Q: The target is an HTH tetR-type domain-containing protein: MKQTSVADDVLRAALGLFAAQGYANTSVQQVVEAAGVTKGAMYHYFQSKDDLLFAIYDRMLTLQTDHLETIVARGEPVDATLRAACVDVIETSIDFLLEGTVFFRSVHMLSQPRQQEVTRRRRAYHDTFTALVEKGQAEGLYRTDIPRGVLVAHFFADVHYLPTWFSTDGPETKEQVAAQLTELFLTGVAAAPGRG

The starting design is an 87-residue minibinder: GPKSPAERMIEALTDEELERFKKDLGLIFPEFAELSREDLVQIVRIAGPGGQLSRYIEYLANADESRLDPAEQRMARIVRAAAARAS

Computed backbone of the complex, before any changes:
């Protein structure tokens, strides 16, 4: 039987409240009441609302970073590696759909050092992904008439917009959406057969 | 076709406005933080008016400023000033 921790219960409650009523409008007292724990129990793990918000983002960023590093470490051809990375980030972004909603609304509420840390980690992820596109361009697999940063930015715009339209109750599964958005991207970056 | 409102807005940004806009935009969308003005225009052209960047710019242009967080307030003010110059 899988055991839930006080820390997990608190984070789940905080995430739900931040999503429903906003970060600024949520108190520590509301979080502990929703989690069914004491304030003292929460403070064993988290010292502030800032800690709660950061922990939500840290969990998501850590998982996605670890997945990408594992995919790259396989040493497969660049097109297989990029495909796996695209599928993974779409699927994990759907797994973290609520966190994405909170992110768009609340990341500016983090303390400055934590905003800087989130920015650094997200840029590192983005740079690793961009390096895959660059490698594919150098190998002749991907188009060079559009800058690689533009191609990658277009892809991540679709990923970051998922919380506004994806529904688990909708007609398509997470796996179908990941495959479809991945194919759209890979088709769009492929080197043209060439007429001009 | 003619340039979209988002395209004209990006082109009308001063260099200072562009850097401030990208700083706030990059916290939400890090993929845009390092792009040049020309690259941002190209994203808007490729994705069209239904693309994410175009829709976000339109949102900022039309939002009730009192309902935005401080970073979005800063971005909305920049967007509106540039759009006014581009009109």
């Amino acid at each position: 039987m899988k055991q839930t921790s006080v820390a997990d219960d608190v984070l789940r409650a905080a995430l739900g409240l931040f999503a429903a009523q906003g970060y600024a409008n949520t108190s520590v007292q509301q979080v502990v009441e929703a989690a069914g724990v004491t304030k003292g129990a929460m403070y064993h793990y988290f010292q502030s609302k800032d800690d709660l918000l950061f922990a939500i983002y840290d969990r998501m960023l850590t998982l996605q970073t670890d997945h990408l590093e594992t995919i790259v470490a396989r040493g497969e051809p660049v097109d297989a590696t990029l495909r796996a990375a695209c599928v993974d980030v779409i699927e994990t972004s759907i797994d973290f759909l609520l966190e994405g909603t909170v992110f768009f609304r609340s990341v500016h509420m983090l303390s400055q050092p934590r905003q800087q840390e989130v920015t650094r980690r997200r840029r590192a992820y983005h740079d690793t992904f961009t390096a895959l596109v660059e490698k594919g361009q150098a190998e002749g697999l991907y188009r060079t008439d559009i800058p690689r940063g533009v191609l990658v930015a277009h892809f991540f715009a679709d990923v970051h917009y998922l919380p506004t339209w994806f529904s688990t109750d909708g007609p398509e599964t997470k796996e179908q959406v990941a495959a479809q958005l991945t194919e759209l991207f890979l088709t769009g970056v492929a080197a043209a057969p060439g007429r001009g | 076709g003619p340039k979209s409102p988002a395209e004209r807005m990006i082109e009308a940004l001063t260099d200072e406005e562009l850097e401030r806009f990208k700083k706030d935009l990059g916290l939400i969308f890090p993929e845009f933080a390092e792009l040049s003005r020309e690259d941002l225009v190209q994203i808007v052209r490729i994705a069209g008016p239904g693309g994410q960047l175009s829709r976000y710019i339109e949102y900022l242009a039309n939002a009730d400023e009192s309902r935005l967080d401080p970073a979005e307030q800063r971005m909305a003010r920049i967007v509106r000033a540039a759009a006014a110059r581009a009109s």

Where do they meet?

A: All structures and binding outcomes here are computed predictions, with no experimental measurement behind them. The site is mostly helical, and every residue numbered above 100 is the target's. Binder residues 27 to 31 lie against a patch including Phe104, Arg122 and His160. The binder's third helix meets Ile146 and Val150, its fourth meets Ala157 and Tyr161, and its Asp69 and Ala71 touch His108.

Q: With that design as the reference, what does Gln42Asn do?

A: Gln42, in the third helix, grazes target Asp145, Ile146, Pro147 and Val150. Shortening it is predicted to be deleterious. The variant cannot be placed reliably, and such light contacts do not explain why.

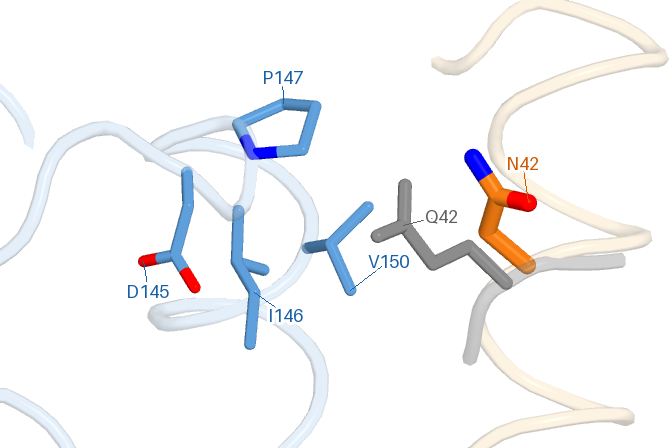
Gln42Asn is shown near Asp145, Ile146, Pro147 and Val150, with the old side chain gray, the new one orange and target residues blue. Here and below, any dashes link polar atoms that lie close in one sampled model; the text goes by what most predictions agree on, which may be fewer bonds.

Q: And Glu31Val?

A: This loop glutamate touches target Ala153 and Phe156 and hydrogen-bonds to His160. Valine is predicted to be damaging. No dependable binding arrangement emerges, perhaps because valine cannot supply that hydrogen bond.

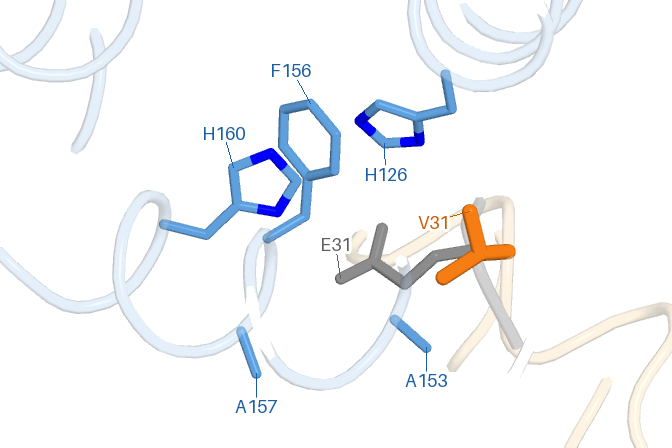
Glu31Val is shown with target Ala153, Phe156 and His160.

Q: What about Phe29Trp with Asp69Asn?

A: Both sit in loops, Phe29 against target Phe104 and His160, Asp69 against His108. The pair is predicted to be beneficial and becomes the reference. Trp29 keeps the same partners, while Asn69 adds a hydrogen bond to His108. The larger ring, the new bond or both could be responsible.

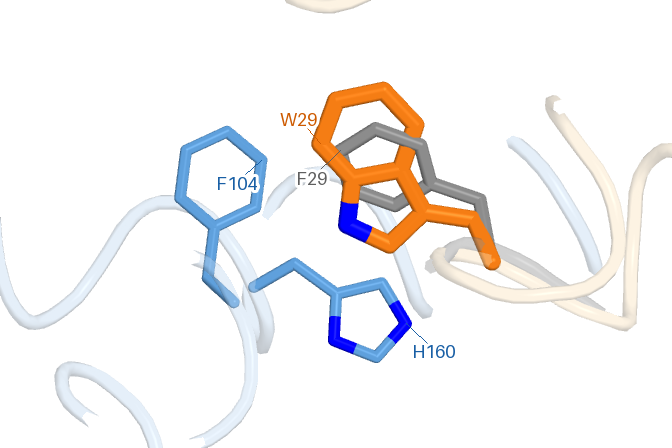
Phe29Trp is shown with target Phe104 and His160.

Q: How does Ile28Lys with Asp39Gln fare?

A: Ile28, in the second helix, touches target Phe104, and its backbone hydrogen-bonds to Arg122. Asp39, in the third, meets Val150. This variant is predicted to be deleterious. Those contacts persist and Lys28 adds a hydrogen bond to the Phe104 backbone, so the contacts leave the result unexplained.

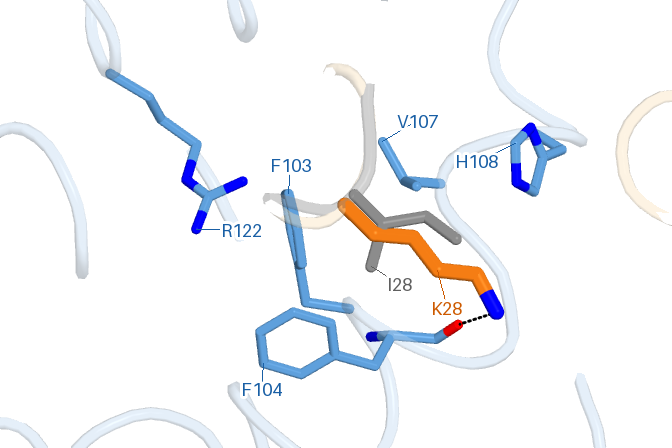
Ile28Lys is shown with target Phe104, Val107, His108 and Arg122.

Q: What does Asn69Glu do?

A: Asn69 rests against target His108 and hydrogen-bonds to it. Glutamate is predicted to be damaging. It only brushes Arg105 and Met109, and binder Gln52 loses Tyr161, although Trp29 gains a hydrogen bond to His160. Leaving His108 is a plausible cost.

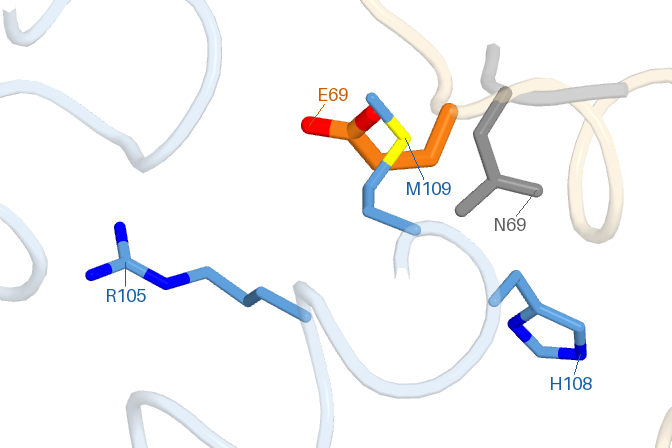
Asn69Glu is shown with target Arg105, His108 and Met109.

Q: And Asp24Asn with Gln52Asn?

A: Asp24, in the second helix, has no lasting target contact, while Gln52, in the fourth, touches Ala157 and Tyr161. Together the mutations are predicted to be deleterious. Asn52 adds hydrogen bonds to Asp158 and the Ala157 backbone, and binder Asn69 trades its His108 bond for one to the Phe104 backbone. Extra hydrogen bonds evidently need not help, though neither mutation can be singled out.

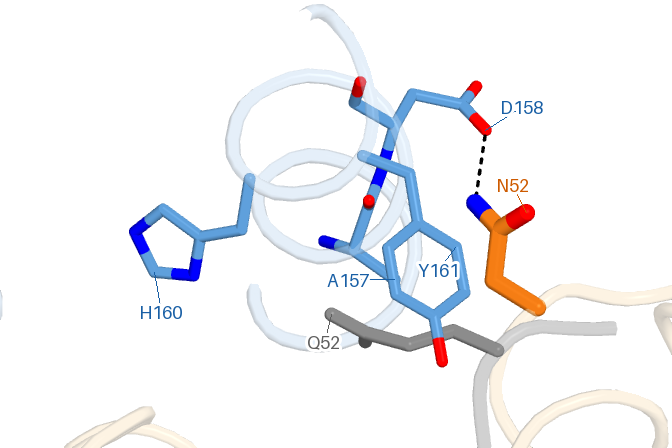
Gln52Asn is shown with target Ala157, Asp158 and Tyr161.

Q: What happens with Pro30Trp?

A: The loop proline lies against target Arg122. Replacing it is predicted to be damaging. Tryptophan also reaches Arg123 and His126, and binder Gln52 bonds to Asp158, but Leu27 loses Val107. Proline may hold the loop in a shape that seats its neighbors.

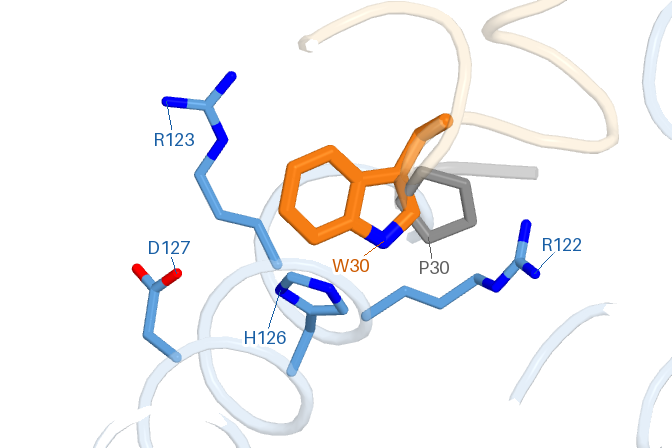
Pro30Trp is shown with target Arg122, Arg123 and His126.

Q: How about Asp39Thr?

A: Asp39 sits against target Val150. Threonine is predicted to be deleterious. It scarcely reaches Val150, suggesting that its branched side chain fits this helical position less well.

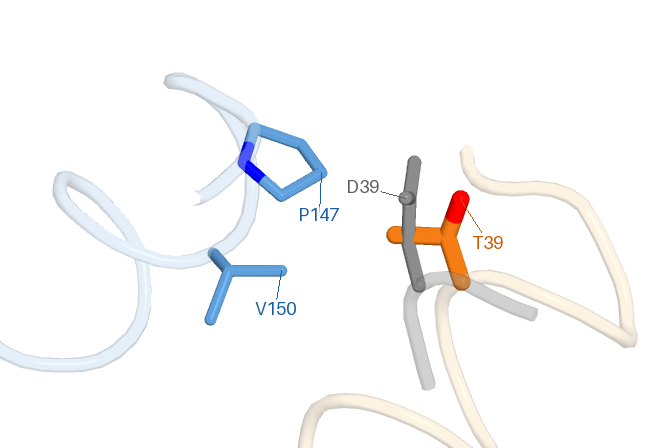
Asp39Thr is shown with target Pro147 and Val150.

Q: And Ile46Gln?

A: Ile46, in the third helix, meets target Ile146. The prediction is that glutamine is damaging. It makes only glancing contact with His154, and binder Gln52 loses Ala157. A polar amide probably replaces the hydrophobic contact poorly.

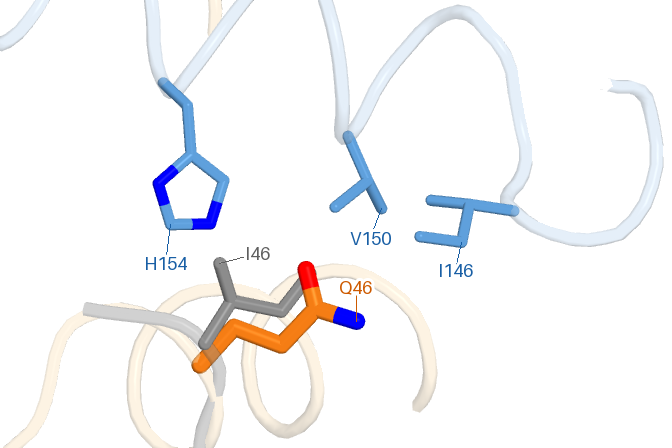
Ile46Gln is shown with target Ile146, Val150 and His154.

Q: What does Asp39Phe do?

A: The reference still has Asp39 against target Val150. Phenylalanine is predicted to be severely deleterious. The binder has no reliable placement, possibly because the ring is too bulky here.

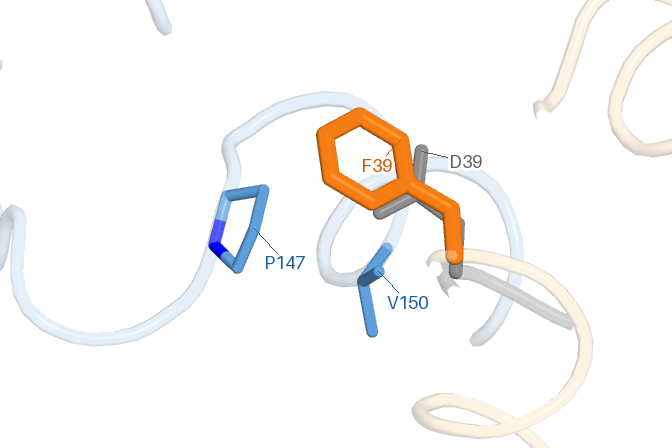
Asp39Phe is shown with target Pro147 and Val150.

Q: What about Gln52Met?

A: Gln52 lies against target Ala157 and Tyr161. Methionine is predicted to be neutral, so the reference stays. It keeps both contacts, suggesting that reach matters more here than the amide.

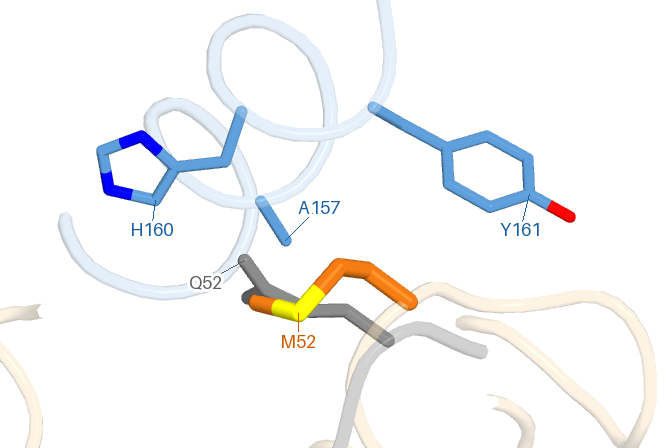
Gln52Met is shown with target Ala157, His160 and Tyr161.

Q: And Trp29Leu with Ala71Thr?

A: Trp29 contacts target Phe104 and His160, while Ala71, in the fifth helix, has no stable contact in this reference. The combination is predicted to be damaging. Leu29 loses Phe104 and only skims His160, Thr71 grazes His108, and binder Gln52 loses Tyr161. Removing the aromatic ring is a likely cause, but is not isolated.

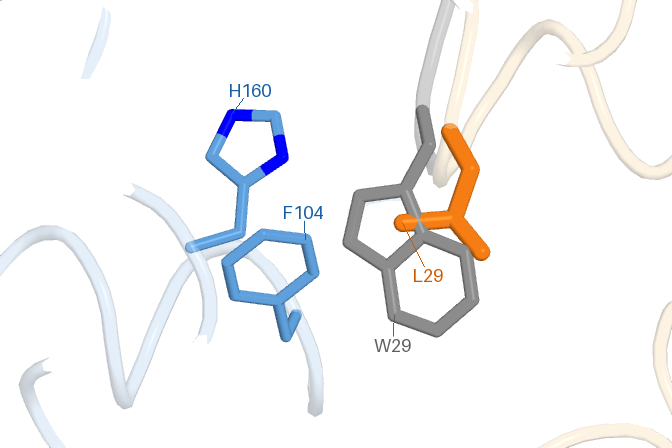
Trp29Leu is shown with target Phe104 and His160.

Q: How does Ile43Leu fare?

A: Ile43, in the third helix, touches target Val150 and Ala153. Leucine is predicted to be advantageous and joins the reference. It keeps both partners and adds His154, probably because branching farther from the backbone suits this surface.

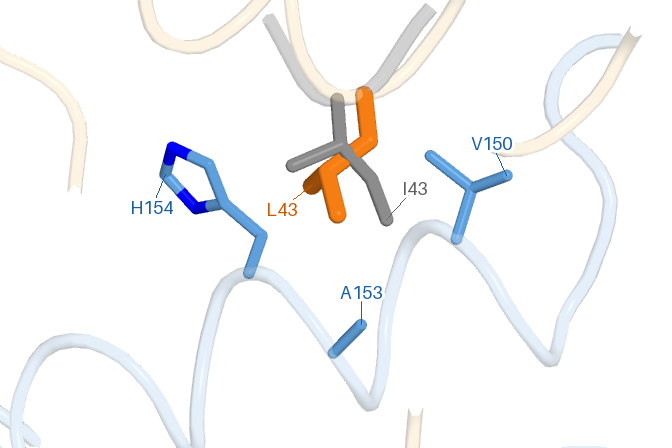
Ile43Leu is shown with target Val150, Ala153 and His154.

Q: What happens with Glu34Gln?

A: Loop residue Glu34 forms a salt bridge with target Arg123. The mutation is predicted to be tolerated, with no clear gain, and is not kept. Glutamine still touches Arg123, so the charge pairing seems to contribute little.

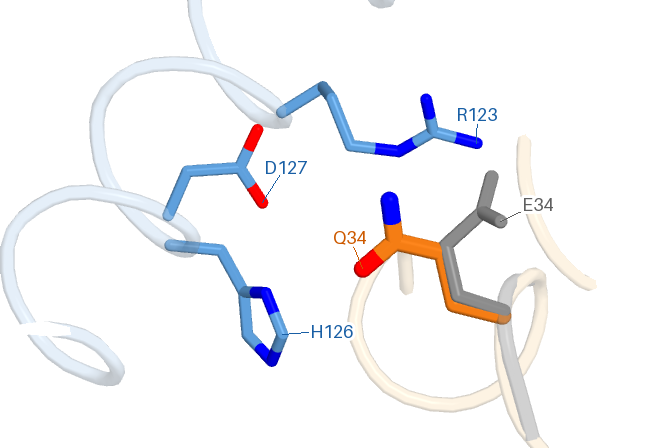
Glu34Gln is shown with target Arg123, His126 and Asp127.

Q: And Ala47Ser?

A: Ala47, in the third helix, lightly brushes target His154. Serine is predicted to be neutral, leaving the reference unchanged. It hydrogen-bonds to His154, which may only repay the cost of taking its hydroxyl out of water.

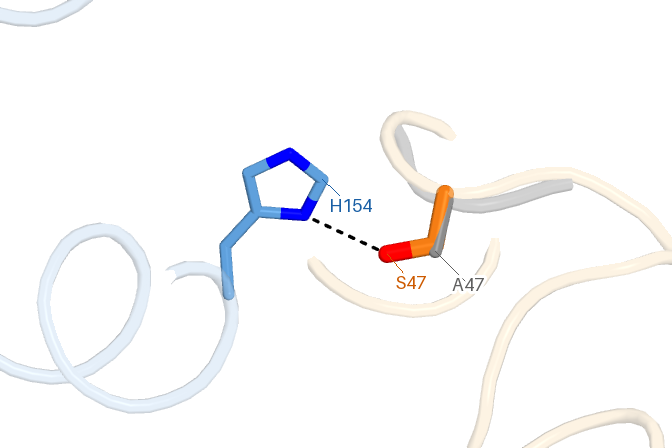
Ala47Ser is shown with target His154.

Q: What about Ala71Leu?

A: Ala71 still lacks a lasting target contact. Leucine is predicted to be beneficial and is carried forward. It rests against His108, and this packing appears to outweigh the loss of binder Asn69's hydrogen bond to His108 and Arg55's contact with Tyr161.

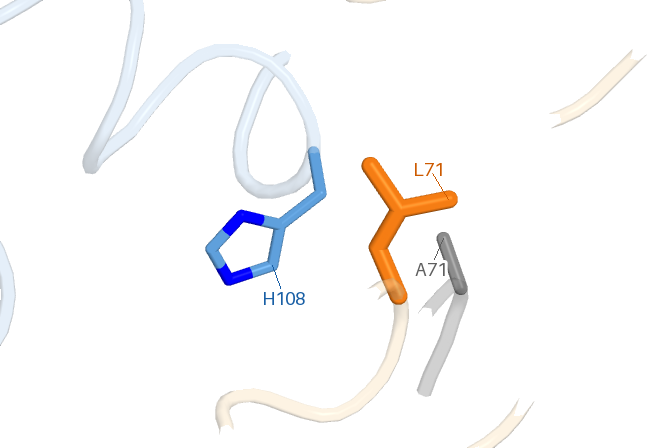
Ala71Leu is shown with target His108.

Q: And Leu35Gln with Glu72His?

A: Loop residue Leu35 covers target Gly149, and Glu72, in the fifth helix, grazes Phe104. The pair is predicted to be strongly damaging. Yet Gln35 hydrogen-bonds to the Gly149 backbone, His72 settles against Phe104, and binder Phe32, Arg55 and Asn69 gain contacts. These gains do not explain the result. Burying a polar group at position 35 might, but the two effects cannot be separated.

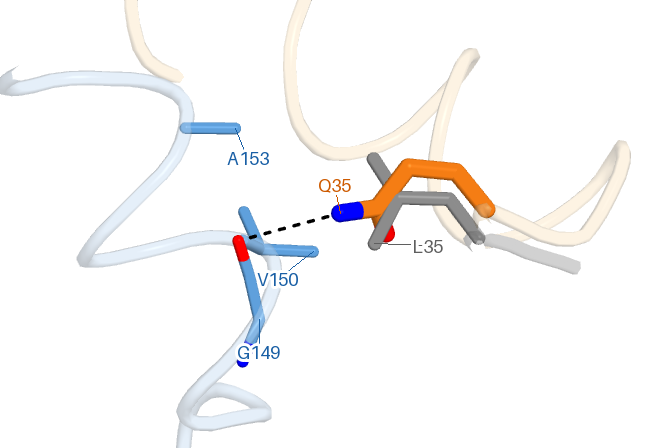
Leu35Gln is shown with target Gly149, Val150 and Ala153.

Q: Which design ranks highest overall?

A: The one carrying Phe29Trp, Ile43Leu, Asp69Asn and Ala71Leu: GPKSPAERMIEALTDEELERFKKDLGLIWPEFAELSREDLVQLVRIAGPGGQLSRYIEYLANADESRLNPLEQRMARIVRAAAARAS

It is predicted to be far better than the start, with a confidently modelled interface.

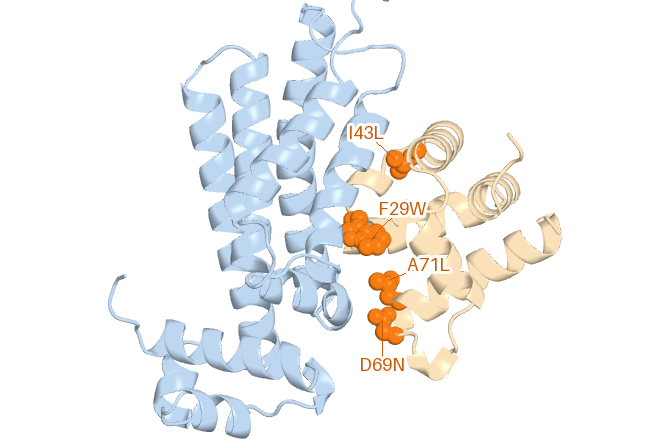
The final complex is shown with the target pale blue, the binder pale orange and side chains that differ from the start as orange spheres.

Q: What does this target want from a binder?

A: The predictions favor an aromatic residue at binder position 29 against target Phe104 and His160, flanked by Ile28 and Pro30 at Arg122, with Glu31 bonding to His160. They favor hydrophobic side chains elsewhere: Leu43 against Val150, Ala153 and His154, Ile46 against Ile146, Leu71 against His108, and probably Leu35 over Gly149. Among polar residues, they prefer Asp39 to threonine and especially phenylalanine, Gln42 to asparagine, and Asn69 to glutamate. Position 52 accepts glutamine or methionine, and position 34 needs no charge. They argue against putting polar groups at hydrophobic contacts, adding bulk at positions 30 or 39, and counting on extra hydrogen bonds alone.